# Reshaping a minibinder against a COQ10 START domain protein

The binder covers a largely hydrophobic surface formed by a helical stretch, neighbouring strands and several loops of its target, a coenzyme Q-binding protein COQ10 START domain-containing protein from Pseudomonadota.

Target sequence: MPLVSSDLKEYSRTFSVSKPIDEVFKVLNNVEDYQSFIPFCSESKIIEQTETTIKALLELSFLNTSSEFISENKFKKNEFINMEFVKGPFRSFHAKWLFDSISENKTDLTFKMSYSISNPITELMFSKNIDVVSQRIIEAFKSKIEG

The starting binder has 94 residues and meets this surface with three helices.

Starting sequence: NEEAEEELREQVIELIEDTIDAVDELYEMAEEKEEEVEDDEDALEELEEIKEILEERYDYLEGWLENPDDIDEEVAFKLFYIILQLMEIYNKIQ

Backbone model:
């Protein structure tokens, strides 16, 4: 008998990039470009946007199967990007980027997410794997920002 | 660091084995669901497609275990996407 996971899980990583905060924020908030550098991201597009919000579609494709995510982002330049995922495989999924200028050419990025997954078996597998996956995603962002 | 790489390989092998068990569980759930919806042709077709995907994922995961020296960070990243797909399959079966 499957158990529905009721626990909200949290994950956080902080890393540094050698670029000014304006340039870092621009890369992170340019969601349309994600398909050019995020592994397995086959499509990334803006559905709607305002001066402070972006509604985006991200498609991840692997083994002839696609997973679609739709996020409603609220952002403030050089401070944060808050993402609420309104479509995706999670029961709930919220993410946040926080930006902190350390010096003129050095920016700290903090990624936070909180999530709930209905199947406790896949939740455990996701939790065991998230560190390796986040490292690959962090490397993709660092390469795009600094490169 | 060779020691850190070997530890990662061992952890990924265990995760692959656990994922295979999850695929087996989902396949059984799909078969149970077919019995519940036996008069709904659209639902039965969707469950057959799910079972085909699960069979393909099973074979794919087993392939990694046949070549364990090839298991690295890239395999872990691909496994993450398989886990996302299994989450979607679970939601569809429910």
């Amino acid at each position: 008998m499957p158990l529905v996971s009721s626990d909200l899980k949290e994950y956080s990583r902080t890393f540094s990039v050698s670029k000014p905060i304006d340039e870092v924020f621009k890369v992170l908030n340019n969601v349309e470009d994600y398909q050019s550098f995020i592994p397995f991201c086959s499509e990334s597009k803006i559905i709607e946007q305002t001066e402070t919000t972006i509604k985006a579609l991200l498609e991840l494709s692997f083994l002839n199967t696609s997973s679609e995510f739709i996020s409603e982002n609220k952002f403030k330049k050089n401070e944060f990007i808050n993402m609420e995922f309104v479509k995706g495989p999670f029961r709930s999924f919220h993410a946040k980027w926080l930006f902190d200028s350390i010096s003129e050419n050095k920016t700290d990025l903090t990624f936070k997410m909180s999530y709930s997954i209905s199947n406790p078996i896949t939740e455990l597998m996701f939790s065991k794997n998230i560190d390796v996956v986040s490292q690959r995603i962090i490397e993709a962002f660092k390469s795009k920002i600094e490169g | 660091n060779e020691e850190a790489e070997e530890e990662l390989r061992e952890q990924v092998i265990e995760l692959i084995e656990d994922t295979i068990d999850a695929v087996d569980e989902l396949y059984e759930m799909a078969e149970e669901k077919e019995e519940e919806v036996e008069d709904d042709e659209d639902a039965l077709e969707e469950l057959e497609e799910i079972k085909e995907i699960l069979e393909e994922r099973y074979d794919y995961l087993e392939g990694w275990l046949e070549n364990p020296d090839d298991i690295d960070e890239e395999v872990a990243f691909k496994l993450f996407y398989i886990i996302l797909q299994l989450m979607e399959i679970y939601n569809k079966i429910q």

All structures and outcomes here are computed, so each verdict reflects a prediction and not an experiment. Each design adds swaps to the working design, the best so far, and is compared with it.

## E25R, Q85Y and L86F

Binder E25 rests on target I121, Q85 meets target T65 and hydrogen-bonds to the F62 backbone, and L86 grazes target T122. What do arginine and two aromatic rings change?

The prediction is about level, and the working design stays. R25 and F86 keep their predecessors' partners, while Y85 retains T65 but loses the bond. New helix 2 bonds to target N64 may compensate.

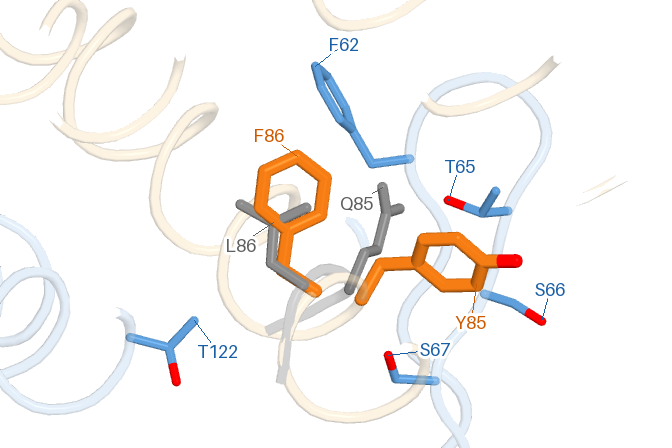
Q85Y and L86F near target F62, T65 and T122, with old side chains gray, new ones orange and target residues blue. In every panel, a dashed line is a polar contact in that particular model; the text follows the consensus of the predictions, so the two can differ.

## K78R, F80W and N91S

Binder K78 lies against target F40 and F62, F80 against target F126 and V133, and N91 bonds to the target's P89 backbone. Do these swaps matter?

The calculation has no real preference, so none is kept. R78 and W80 hold the same partners, while S91 lets go, suggesting that the P89 bond is dispensable here.

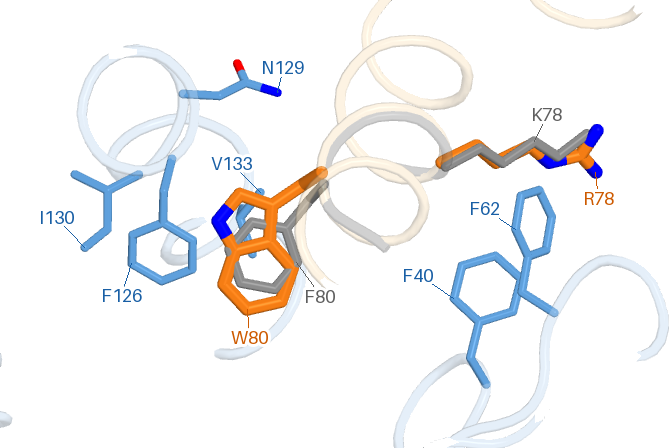
F80W and K78R with target F40, F62, F126 and V133.

## F80R, Y90W and N91V

Binder F80 contacts target F126 and V133, Y90 meets target S118 and N119, and N91 bonds to target P89. How does this combination fare?

It is strongly disfavored by the calculation and is dropped. No reliable binding arrangement emerges, so new contacts cannot be read. Placing a charge against hydrophobic F126 and V133 is a plausible cause, though not an isolated one.

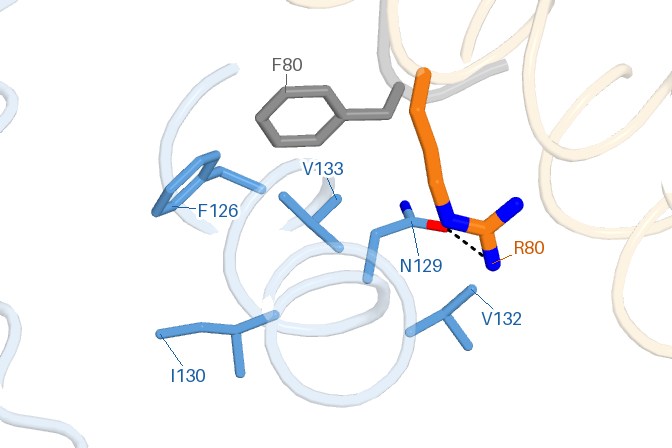
F80R with target F126, N129 and V133.

## E14P, F77R and M87V

Binder E14 skims target K128. F77 nestles among target P39, F40, V133, R136 and I137, and M87 among target P89, F90, I117 and T122. What follows from replacing them?

The design comes out far behind in the prediction. R77 keeps only P39 and F40 and sits near the like charge of R136, while V87 loses F90 and T122. Repulsion and lost packing probably contribute, and P14, without a steady contact, may distort helix 1.

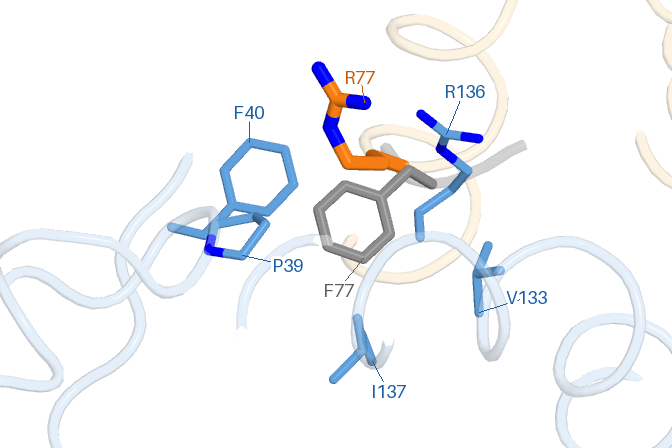
F77R with target P39, F40, V133, R136 and I137.

## L8V and I82F

Binder L8 touches target V132, and I82 touches target F62 and L63. What if one shrinks and the other grows?

The score is essentially unmoved, and neither swap is retained. V8 loses its contact and F82 finds no new partner, so both positions appear tolerant.

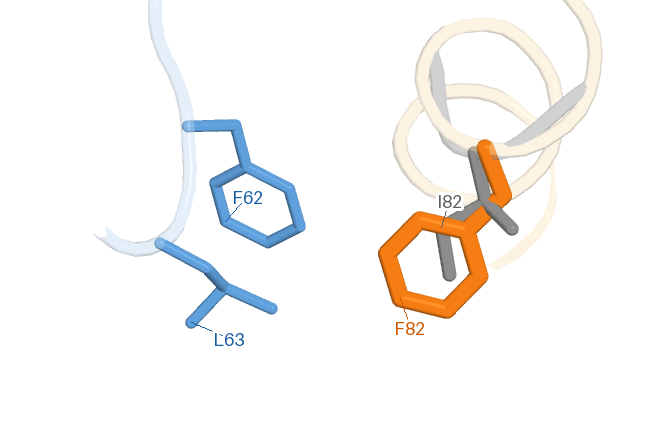
I82F beside target F62 and L63.

## A22W, E74S and I83Q

Binder A22 brushes target I121 and M125, E74 forms a salt bridge with target R136, and I83 presses on target M125 and F126. What does this mix of bulk and polarity do?

It is predicted to weaken binding and is set aside. W22 reaches target T122 and M125, and Q83 bonds to target N129. These gains probably fail to repay the lost salt bridge and the lost hydrophobic packing at position 83.

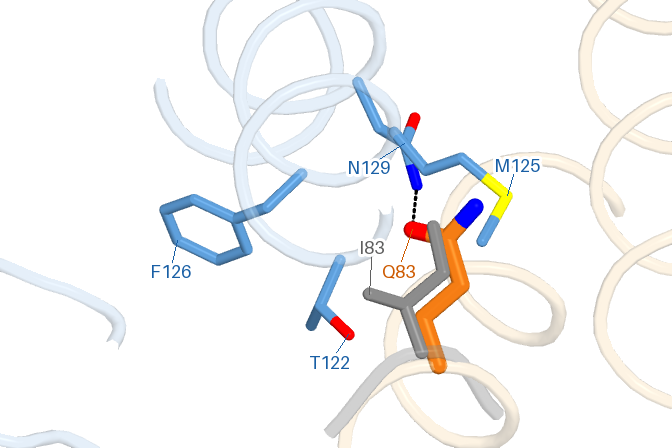
I83Q with target M125, F126 and N129.

## L26F, K78E and E88A

Binder L26 just reaches target N119, K78 lies on target F40 and F62, and E88 bonds to target S67 and touches P89. How do a ring, a reversed charge and a shortened side chain fare?

They come out ahead in the prediction, and all three enter the working design. F26 settles against target N119 and T122, E78 keeps F62, and A88 gives up the S67 bond. The ring's added packing is a plausible explanation, though the swaps are not separated.

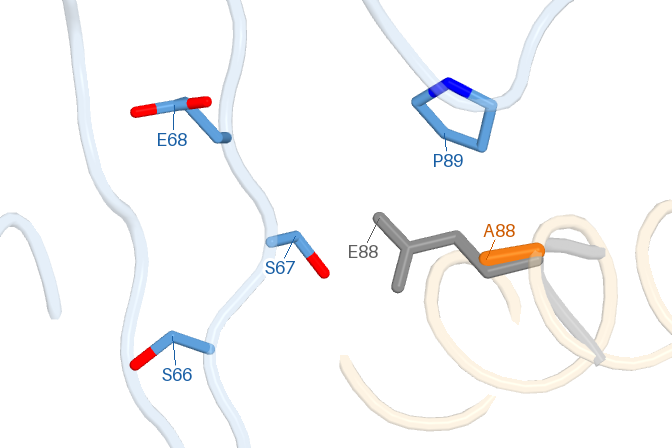
E88A near target S67 and P89.

## L8Q, F26L and L84M

Binder L8 now only skims target V132, F26 covers target N119 and T122, and L84 meets target F69 and F90. What happens when leucine returns to position 26 alongside Q8 and M84?

The design is inferior by the score and is discarded. Q8 has no stable partner, L26 scarcely reaches N119, and M84 keeps only F69. Thinner packing at positions 26 and 84 is the likely cost.

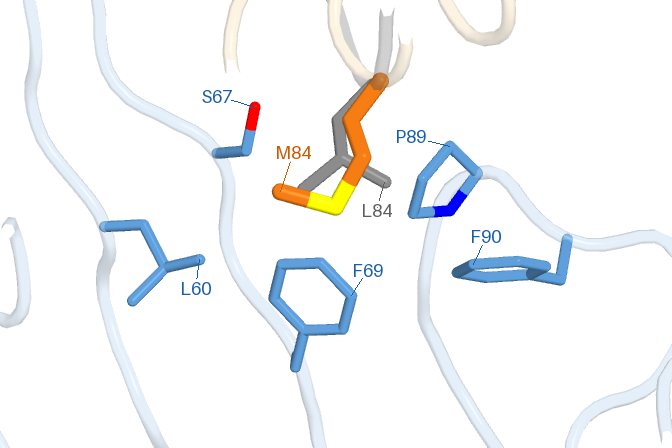
L84M with target F69 and F90.

## L15H and R57K

Binder L15 sits on target M125 and N129. R57 lies against target L63 and bonds to its backbone and to T65. Can histidine and lysine stand in?

The calculation disfavors the pair. H15 bonds to N129 and meets target K128 but leaves M125, while K57 keeps only the T65 bond. Lysine probably cannot bridge partners as arginine's broad guanidinium group does.

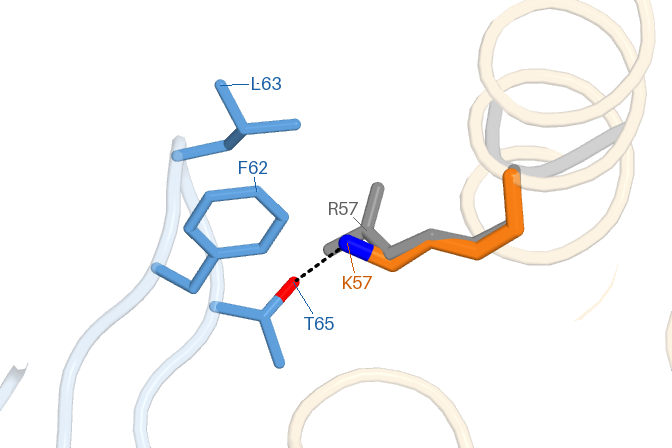
R57K beside target L63 and T65.

## M87I and A88Y

Binder M87 contacts target P89, F90, I117 and T122, while A88 grazes P89. What do branching and a ring bring?

The prediction is roughly a tie, leaving the working design unchanged. I87 loses target F90 and Y88 leans on P89, so loss and gain may cancel.

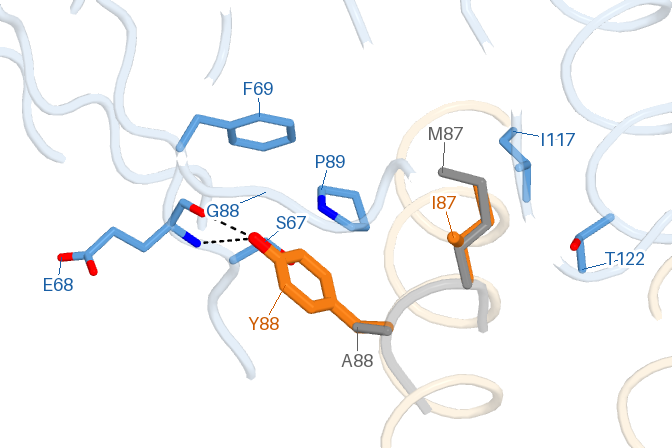
M87I and A88Y with target P89, I117 and T122.

## F26V, A88K and N91S

Binder F26 rests on target N119 and T122, A88 brushes target P89, and N91 bonds to that proline's backbone. How does the interface respond?

This design falls behind in the prediction. V26 loses steady contact, and K88 and S91 make only glancing ones. Since N91S appeared earlier in a level design, the missing ring is a likelier cause, although K88 may contribute.

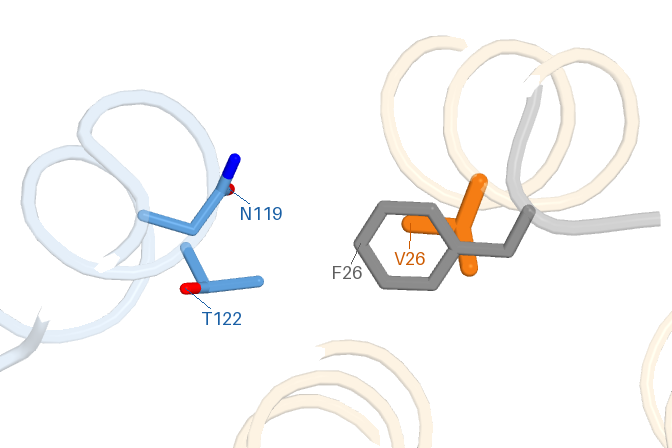
F26V with target N119 and T122.

## Y60F, A76G and I83L

Binder Y60 lies on target F62 and L63. A76 touches target V132 and bonds through its backbone to N129, and I83 meets target M125 and F126. Do such modest swaps register?

They are predicted to weaken binding, and none is kept. F60 holds its partners and L83 adds target T122, but G76 loses V132. Glycine, which also tends to loosen helices, is the leading suspect.

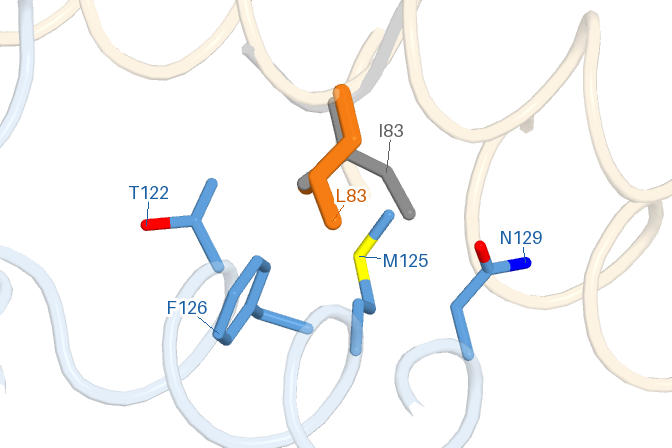
I83L with target T122, M125 and F126.

## R57K and I83V

Binder R57 links target L63 and T65, and I83 contacts target M125 and F126. What comes of smaller relatives at both positions?

The result is inferior by the score. V83 keeps its partners, while K57 again loses L63. Both designs containing K57 trail, which suggests that arginine matters, though neither tests it alone.

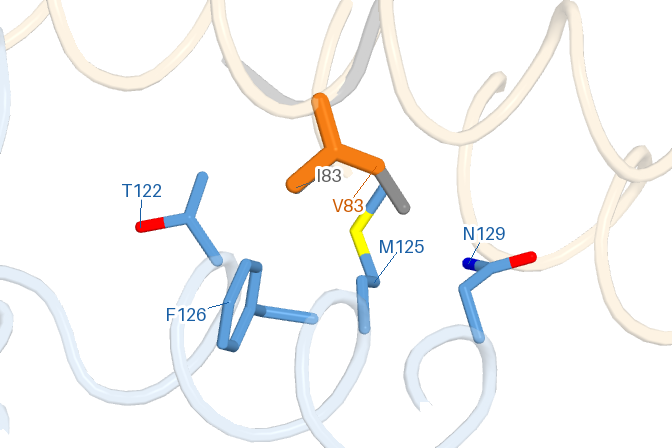
I83V beside target M125 and F126.

## L15F, Y81M and Y90W

Binder L15 touches target M125 and N129, and Y90 touches target S118 and N119. Y81 sits among target F40, L60 and F62 and bonds to the P39 backbone. What does redistributing aromatic bulk do?

The calculation favors it, and all three swaps join the working design. Each new residue keeps its predecessor's packing partners, and M81 loses the P39 bond. The contacts do not explain the gain; a closer fit is one possibility.

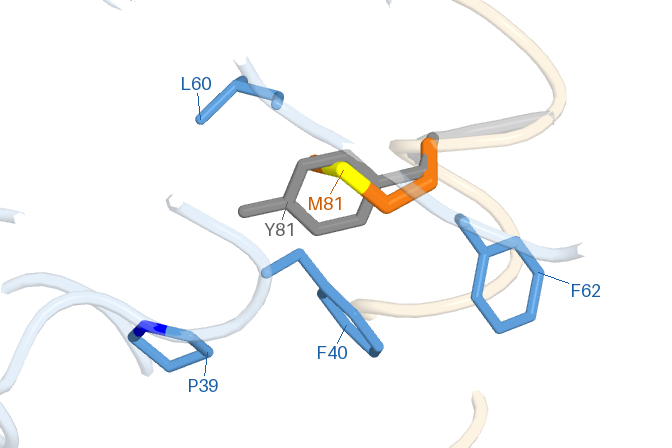
Y81M with target P39, F40, L60 and F62.

## Q11H and I83L

Binder Q11 lightly contacts target V132, and I83 lies against target M125 and F126. How does leucine fare with histidine as its companion?

The pair is predicted to strengthen binding and is carried forward. H11 bonds to target N129, and L83 again adds target T122. Either may help, and the earlier setback with L83 more likely reflects its companions.

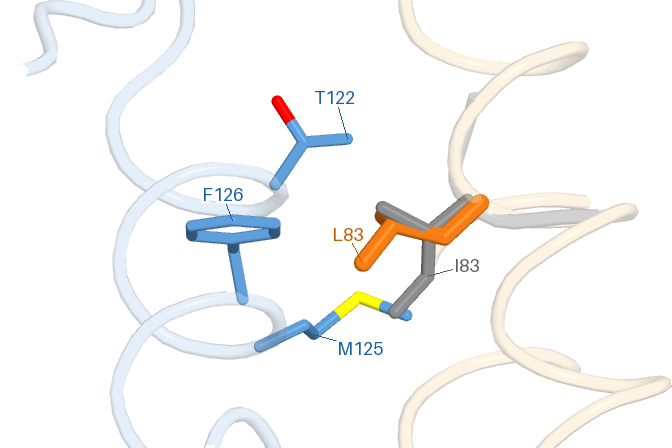
I83L among target T122, M125 and F126.

## The resulting binder and what the target wants

The best design carries Q11H, L15F, L26F, K78E, Y81M, I83L, E88A and Y90W, and is far superior to the start by the score.

Final sequence: NEEAEEELREHVIEFIEDTIDAVDEFYEMAEEKEEEVEDDEDALEELEEIKEILEERYDYLEGWLENPDDIDEEVAFELFMILLQLMAIWNKIQ

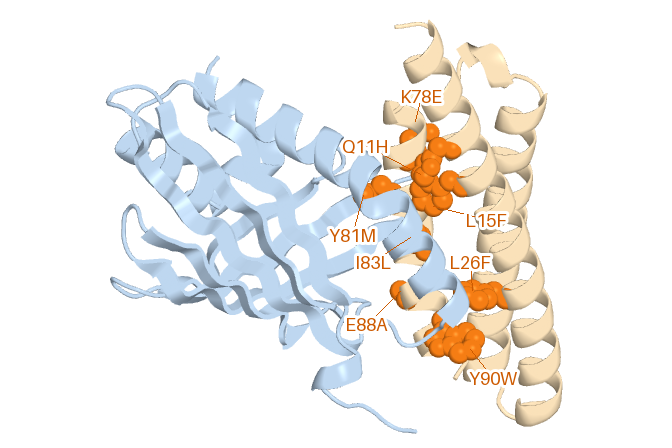
The final complex, with the target pale blue, the binder pale orange and side chains that differ from the start as orange spheres.

The predictions favor a hydrophobic face on binder helix 3. F77 and M81 flank target F40, F80 and L83 meet target F126, and L84 and M87 cover target F90. On helix 1, the favored combinations place F26 against target N119 and T122, F15 against target M125, and H11 within bonding reach of target N129.

They also retain two polar links, binder R57 to target L63 and T65, and binder E74 to target R136. Binder positions 78, 82 and 88 appear more permissive.

Because every swap comes with others, the cautions are inferences. The predictions disfavor designs with arginine at binder position 77 or 80, glutamine at 83, glycine at 76, lysine at 57, or a smaller aliphatic side chain in place of the ring at 26.